The target is immunity protein 8 of a polymorphic toxin system from Streptosporangiaceae. Its site centres on an acidic stretch near the C-terminus, where a loop bearing a phenylalanine and a tryptophan leads into a short strand.

Target sequence: MSSFRWPDLEDGHGVADPAHACELLEMYVGPQSEPGEERFQLTVCTPSALAERLHHHPVLIGRHWLFVPELRPAEVGRWLSDRIAVLEAATWSELAAKIGRIGEWEFEDWLGGPEE

The starting design is a 66-residue minibinder: MEPIIKFEANIGGKKDLRVEAYALSDRTLLIRFTDEDGRVYSGQMKKSPYFTKERGIRVVAYQLRQ

Predicted structure:
């Protein structure tokens, strides 16, 4: 199951210019058989907005970007849902690692377990 | 060292989990939790400016699923 948040768009303003936009997207995804979801985040960006950002930041590491010709939140959500739905893995952690190739998984760096 | 957040909650089908988060450095959080049987779990992750109870609940649920 998945849900999407656009935290910078939820204040009552949509995308002002879909052809020139760069927005943070939060995906919440969890195992189908259990309650709970985990956050995966990515930047959805048009080529023109990327060019503007590179004018001010001459090098960007390109992990977890999704590039679109126009930023249409509903279409992005549908594409991501379809992409995630075809992923397969034996465990949730393995599936989350695969989703983590698309969006930054909040627990990618978690190192934990029982204490002695 | 004082936790930056401390709470109790029912998480992942377990009751009365006691959860604490500590800033080990400006880049690293230690999360520790104790279940109702006294078993202690801990883990580390990148420090975030928005570590909240809700995020704490999610990381504990993730660890319990392991």
């Amino acid at each position: 199951m998945s849900s999407f948040r656009w935290p910078d768009l939820e204040d009552g303003h949509g995308v002002a210019d879909p052809a020139h936009a760069c927005e943070l997207l939060e995906m919440y995804v969890g195992p189908q058989s259990e309650p709970g979801e985990e956050r995966f985040q990515l930047t959805v960006c048009t080529p023109s907005a990327l060019a503007e950002r590179l004018h001010h930041h001459p090098v960007l590491i390109g992990r977890h970007w999704l590039f679109v010709p126009e930023l249409r939140p509903a279409e992005v959500g549908r594409w991501l849902s379809d992409r995630i739905a075809v992923l397969e893995a034996a465990t949730w952690s393995e599936l989350a690692a695969k989703i983590g190739r698309i969006g930054e998984w909040e627990f990618e760096d978690w190192l934990g377990g029982p204490e002695e | 060292m004082e936790p930056i957040i401390k709470f109790e909650a029912n998480i992942g089908g377990k009751k009365d989990l006691r959860v604490e988060a500590y800033a080990l450095s400006d880049r690293t959080l230690l999360i520790r939790f104790t279940d109702e049987d006294g078993r202690v779990y801990s883990g580390q992750m990148k420090k975030s400016p928005y570590f909240t109870k809700e995020r704490g609940i999610r990381v504990v649920a993730y660890q319990l699923r392991q």

The binder pairs its fourth strand with target residues Leu111 to Glu115 and lays its helix against target Phe107 and Trp110. All structures and outcomes here are computed predictions, not measurements. Each variant is compared with the parent sequence, the best design up to that point.

## Variant 1: S42D

Binder Ser42, in the fourth strand, pairs its backbone with target Gly113 and hydrogen-bonds to Glu115. The predicted effect of aspartate here is negative. The model finds no reliable pose, plausibly because a hydrogen-bond donor has become a negative charge beside a glutamate.

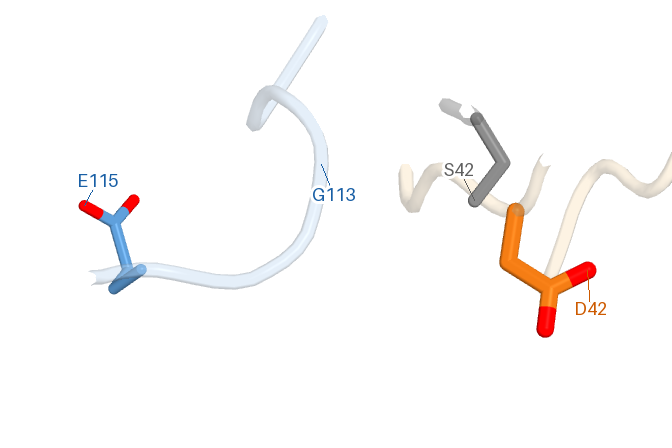
S42D with the old side chain in gray, the new one in orange, and target Gly113 and Glu115 in blue. Each close-up shows one of several predicted models, with close polar atoms joined by dashes; the discussion ignores those that don't recur across predictions.

## Variant 2: I31R

Arginine replaces binder Ile31, which reaches from the third strand to target Trp110. The variant is expected to be a weaker binder. Its placement is uncertain, but a long, charged side chain probably fits poorly where a compact hydrophobic one meets the indole ring.

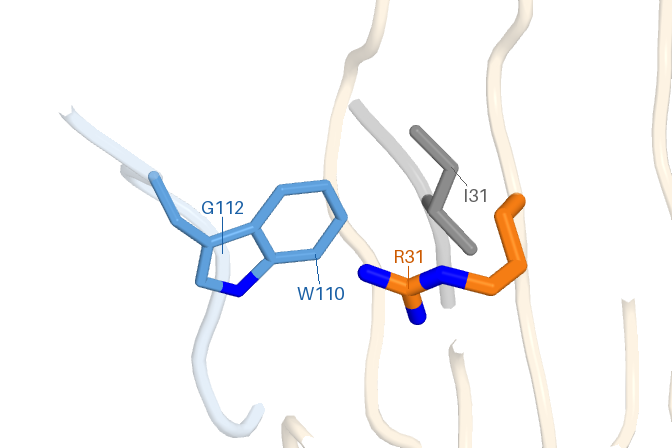
I31R beside target Trp110 and Gly112.

## Variant 3: Y62V

On the binder helix, Tyr62 lies against target Glu38, Trp92, Trp105, Phe107 and Trp110 and hydrogen-bonds to Ser93. Mutation to valine is predicted to destabilize the complex. No dependable structure emerges; valine is presumably too short to reach across this aromatic cluster.

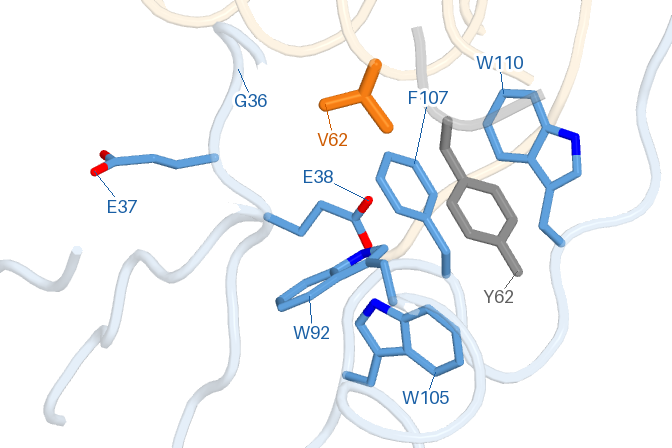
Y62V among target Glu38, Trp92, Trp105, Phe107 and Trp110.

## Variant 4: R58K

Lysine takes the place of binder Arg58, a helix residue that forms a salt bridge with target Glu106, touches Phe107 and sits near the like charge of Arg39. By the model, the variant is less likely to bind, and its pose is unresolved. Since the charge is conserved, arginine's reach or shape may matter in this parent sequence.

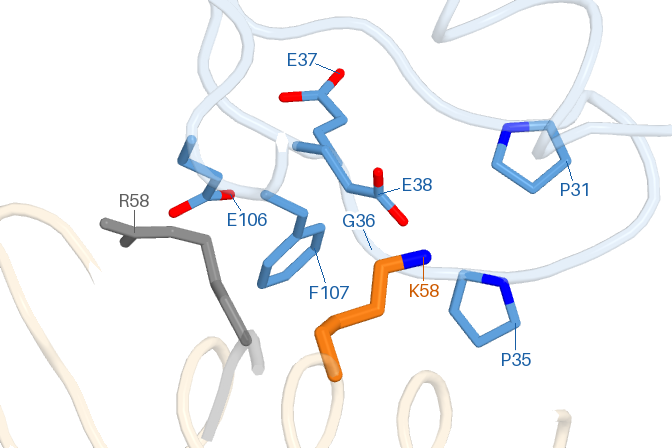
R58K with target Glu37, Glu38, Glu106 and Phe107.

## Variant 5: R55Q/Q63M

Both mutations lie in the binder helix. Arg55 forms a salt bridge with target Glu106, near Arg39, while binder Gln63 hydrogen-bonds to target Trp110 and the backbone of Gly113. Their joint predicted effect is negative. The model cannot place the binder with confidence, and the loss of either residue's polar contacts could be responsible.

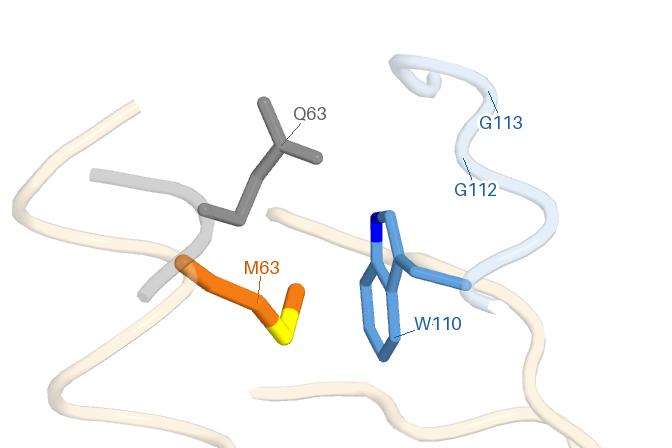
Q63M next to target Trp110, Gly112 and Gly113.

## Variant 6: Q63V

Here binder Gln63, with its hydrogen bonds to target Trp110 and Gly113, changes alone to valine. A weaker binder is expected. No trustworthy contacts are available, but valine's side chain cannot make those bonds, which suggests that the amide is useful.

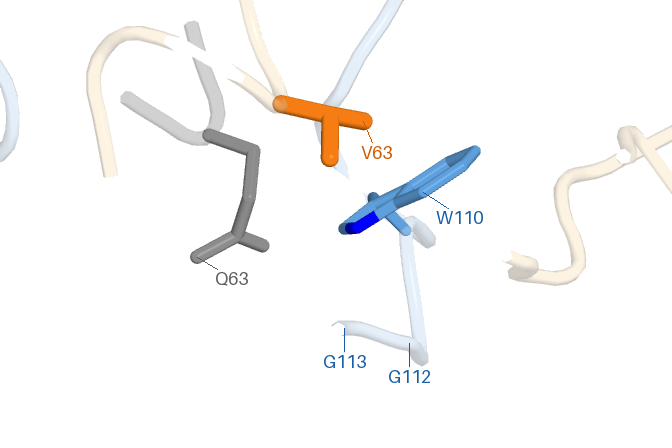
Q63V with target Trp110, Gly112 and Gly113.

## Variant 7: R55N/R65W

This variant replaces two arginines of the binder helix: Arg55, paired with target Glu106, and Arg65, paired with target Glu34 and Glu38. The mutations are predicted to destabilize the complex, leaving no well-defined pose. Removing positive charge opposite an acidic surface is a likely cause, though the two contributions cannot be separated.

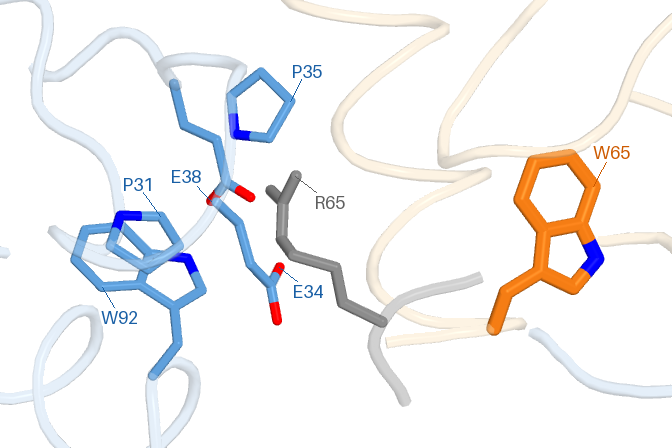
R65W laid onto the parent pose, near target Glu34, Glu38 and Trp92.

## Variant 8: S48M/V59A

Binder Ser48 sits in a loop without lasting target contact, and Val59, in the helix, rests on target Phe107 and Trp110. With methionine and alanine in their places, the predicted effect is positive, and the variant becomes the parent sequence.

Met48 lies against target Arg39, Gln41, Glu104 and Glu106, while Ala59 keeps both aromatic contacts. Binder Met45 now reaches target Glu106, and binder Lys46 reaches target Glu104 and Glu108. Binder Arg58 gives up its salt bridge, its contact with target Phe107 and its closeness to Arg39. Methionine may add useful packing, and alanine may let the helix settle differently, but neither is tested alone.

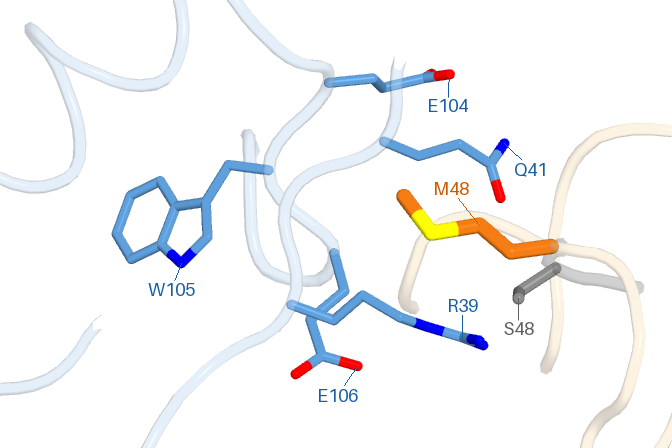
S48M, with the old binder laid onto the new pose, among target Arg39, Gln41, Glu104 and Glu106.

## Variant 9: G43W/Y50N

Binder Gly43, in the fourth strand, only grazes target Trp110, Leu111 and Gly112. Tyr50, in the binder loop, rests on target Pro7 and hydrogen-bonds to Asp8. Changing them to tryptophan and asparagine makes the design far less likely to bind, by the model. No convincing pose remains; tryptophan may crowd the paired strands, asparagine may fall short of tyrosine's partners, or both.

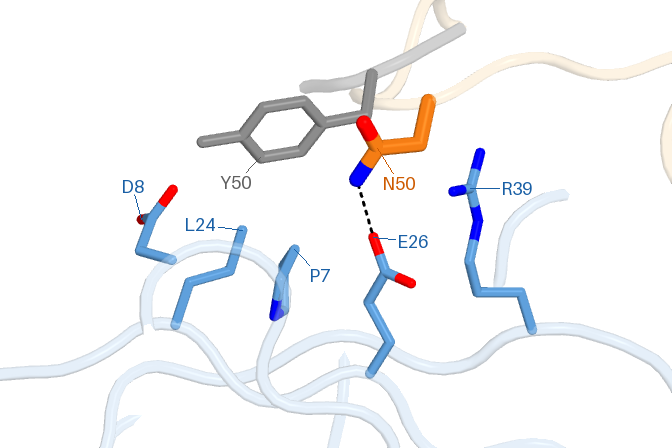
Y50N near target Pro7, Asp8, Leu24 and Arg39.

## Variant 10: R65V

Valine replaces binder Arg65, which in the current parent sequence forms a salt bridge with target Glu38. The predicted effect is strongly negative. Although the resulting geometry is uncertain, this single mutation suggests that the charge pair helps anchor the end of the helix.

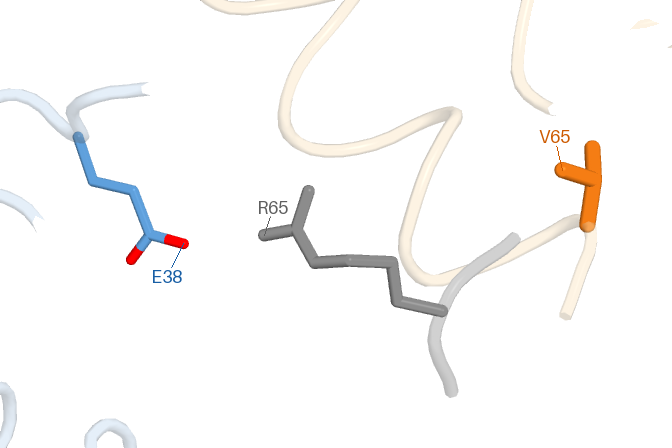
R65V superimposed on the parent pose beside target Glu38.

## Variant 11: Q63F

Binder Gln63 now lies against target Trp110 and Gly112 while hydrogen-bonding to Trp110 and Gly113. With phenylalanine there, the design is expected to be a weaker binder. The ring touches all three target residues but makes no hydrogen bonds, and binder Ile31 and Ala59 lose contact with target Trp110. As with valine, nonpolar surface seems a poor substitute for the amide.

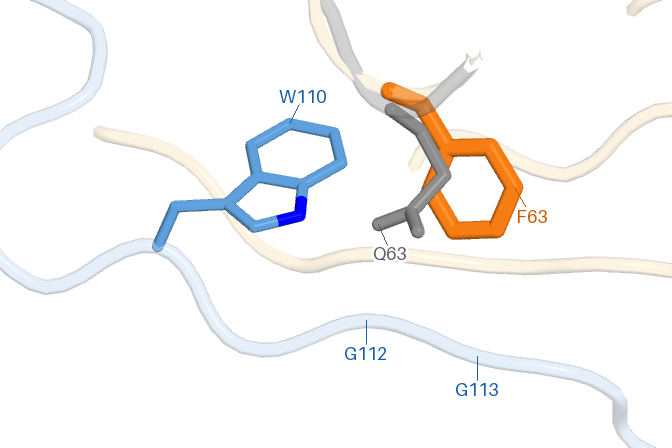
Q63F against target Trp110, Gly112 and Gly113.

## Variant 12: P49K

In the binder loop, Pro49 touches target Leu24 and makes a backbone hydrogen bond to Arg39. Mutation to lysine is predicted to stabilize the complex greatly, and it joins the parent sequence.

Lys49 keeps the Leu24 contact and adds a salt bridge with target Asp8. The backbone bond to Arg39 now comes from binder Tyr50, while binder Arg55 gains contact with target Tyr28 and a hydrogen bond to the Glu37 backbone. The benefit probably reflects the new charge pair, perhaps helped by a loop freed from proline's constraint.

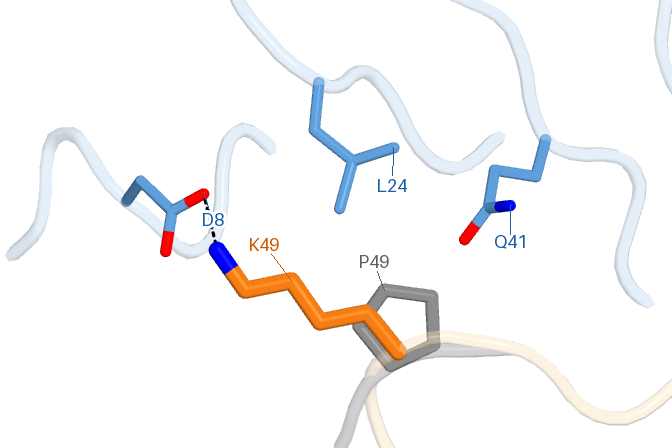
P49K with target Asp8, Leu24 and Gln41.

## Variant 13: G43Q/R58Y

Glutamine replaces binder Gly43, which skims target residues 110 to 112. Tyrosine replaces binder Arg58, which by now touches target Gly36 and hydrogen-bonds to the Glu37 backbone. The variant is expected to be a much weaker binder.

Both new side chains find partners. Gln43 touches target Trp110 and hydrogen-bonds to the Leu111 backbone, and Tyr58 lies against target Gly36, Glu37, Glu38 and Phe107, hydrogen-bonding to Glu38. However, binder Arg32 loses its salt bridge and Val40 its backbone bond to target Glu115, and binder Tyr41 leaves target Gly113. Local gains apparently come at the expense of strand pairing, though either mutation could be the cause.

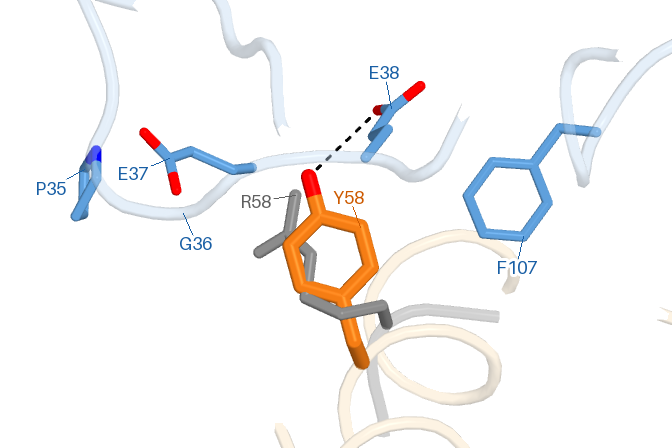
R58Y alongside target Gly36, Glu37, Glu38 and Phe107.

## Variant 14: S42T/Y62D

Binder Ser42, bonded to target Gly113 and Glu115, becomes threonine. Binder Tyr62, resting on target Trp105, Phe107 and Trp110, becomes aspartate. The pair is predicted to destabilize the complex severely, and the model settles on no clear pose. A carboxylate among aromatic rings on an acidic surface is a plausible cause, but threonine's share is unknown.

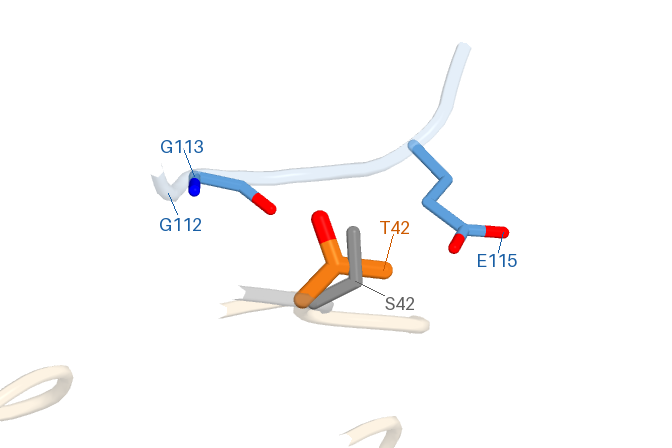
S42T overlaid on the parent pose with target Gly112, Gly113 and Glu115.

## Variant 15: V40A/R58G

Binder Val40 touches target Glu115 and pairs with its backbone, while binder Arg58 contacts target Gly36 and Glu37. Trimming them to alanine and glycine has a roughly neutral predicted effect, so the parent sequence stays. Ala40 retains both interactions, Gly58 just brushes target Phe107, and binder Ile31 loses contact with target Trp110. Neither original side chain appears essential here, although opposing effects could cancel.

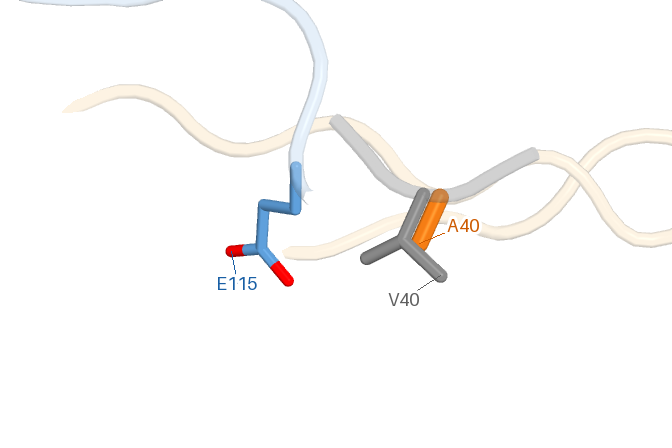
V40A beside target Glu115.

## Variant 16: R58A

Binder Arg58, still touching target Gly36 and bonded to the Glu37 backbone, changes alone to alanine. By the model, this variant is more likely to bind, and it becomes the parent sequence.

Ala58 makes only glancing contact with target Glu37 and Phe107, while binder Tyr62 regains contact with target Glu38. These contacts do not fully explain the gain. Alanine may support the helix better than glycine while leaving its neighbours room. The earlier lysine result arises in a different setting, where Arg58 still has its salt bridge.

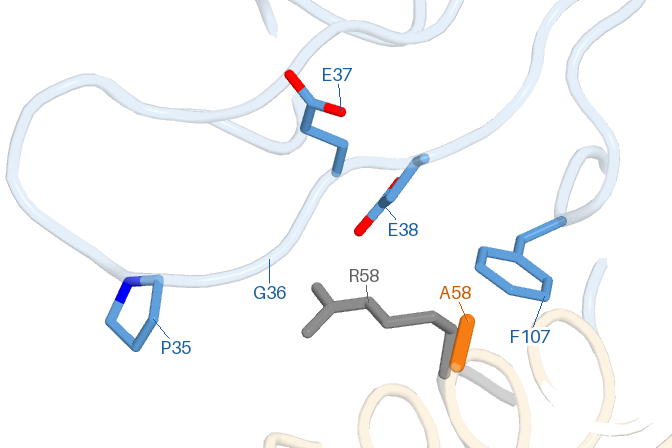
R58A near target Gly36, Glu37, Glu38 and Phe107.

## Variant 17: A59E

Glutamate replaces binder Ala59, which sits against target Phe107 and Trp110. The predicted effect is large and negative. No reliable complex is modelled, probably because a bulkier, charged side chain is forced against two aromatic rings within an already acidic loop.

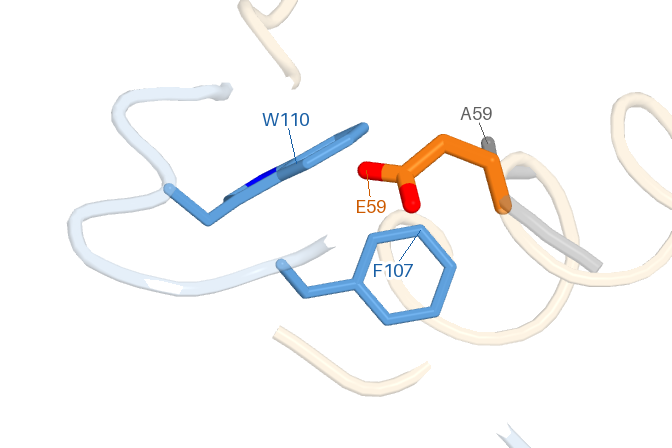
A59E laid onto the parent pose against target Phe107 and Trp110.

## What the target wants from a binder

The best design overall carries S48M/P49K/R58A/V59A and is expected to be a much stronger binder than the start.

Final sequence: MEPIIKFEANIGGKKDLRVEAYALSDRTLLIRFTDEDGRVYSGQMKKMKYFTKERGIAAVAYQLRQ

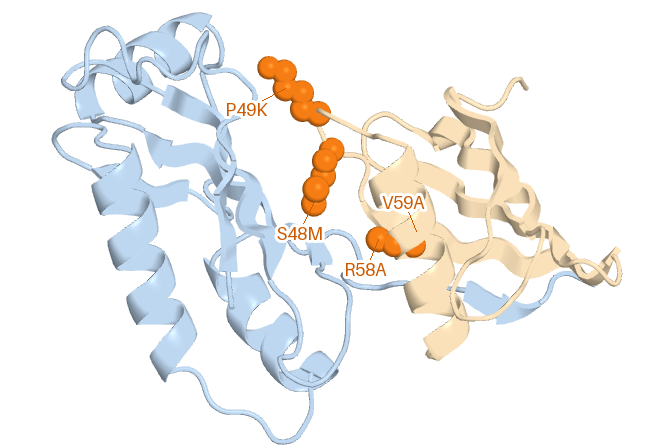
The final complex, with the target in pale blue, the binder in pale orange and side chains that differ from the start as orange spheres.

The predictions favor an uncharged cover for target Phe107 and Trp110, made of hydrophobic binder Ile31 and Met45, a small nonpolar residue at 59 and an aromatic ring at 62. Beside it, binder Gln63 supplies hydrogen bonds that nonpolar replacements cannot. Binder residues 40, 42, 44 and 46 pair with the target backbone, with serine preferred to aspartate at 42. Glycine is the safest choice at 43, although larger residues are tried only in double mutants.

Around this core, the model favors positive charges facing target carboxylates, notably binder Lys49 with target Asp8 and binder Arg65 with target Glu38. Binder Arg27, Arg32, Lys46 and Arg55 form further salt bridges, and Met48 and Tyr50 extend the packing. Position 58 does best with alanine once its own salt bridge is gone. The predictions argue against acidic residues at 42 and 59, charge in the hydrophobic cover, loss of the ring at 62, and extra contacts that cost the strand its pairing.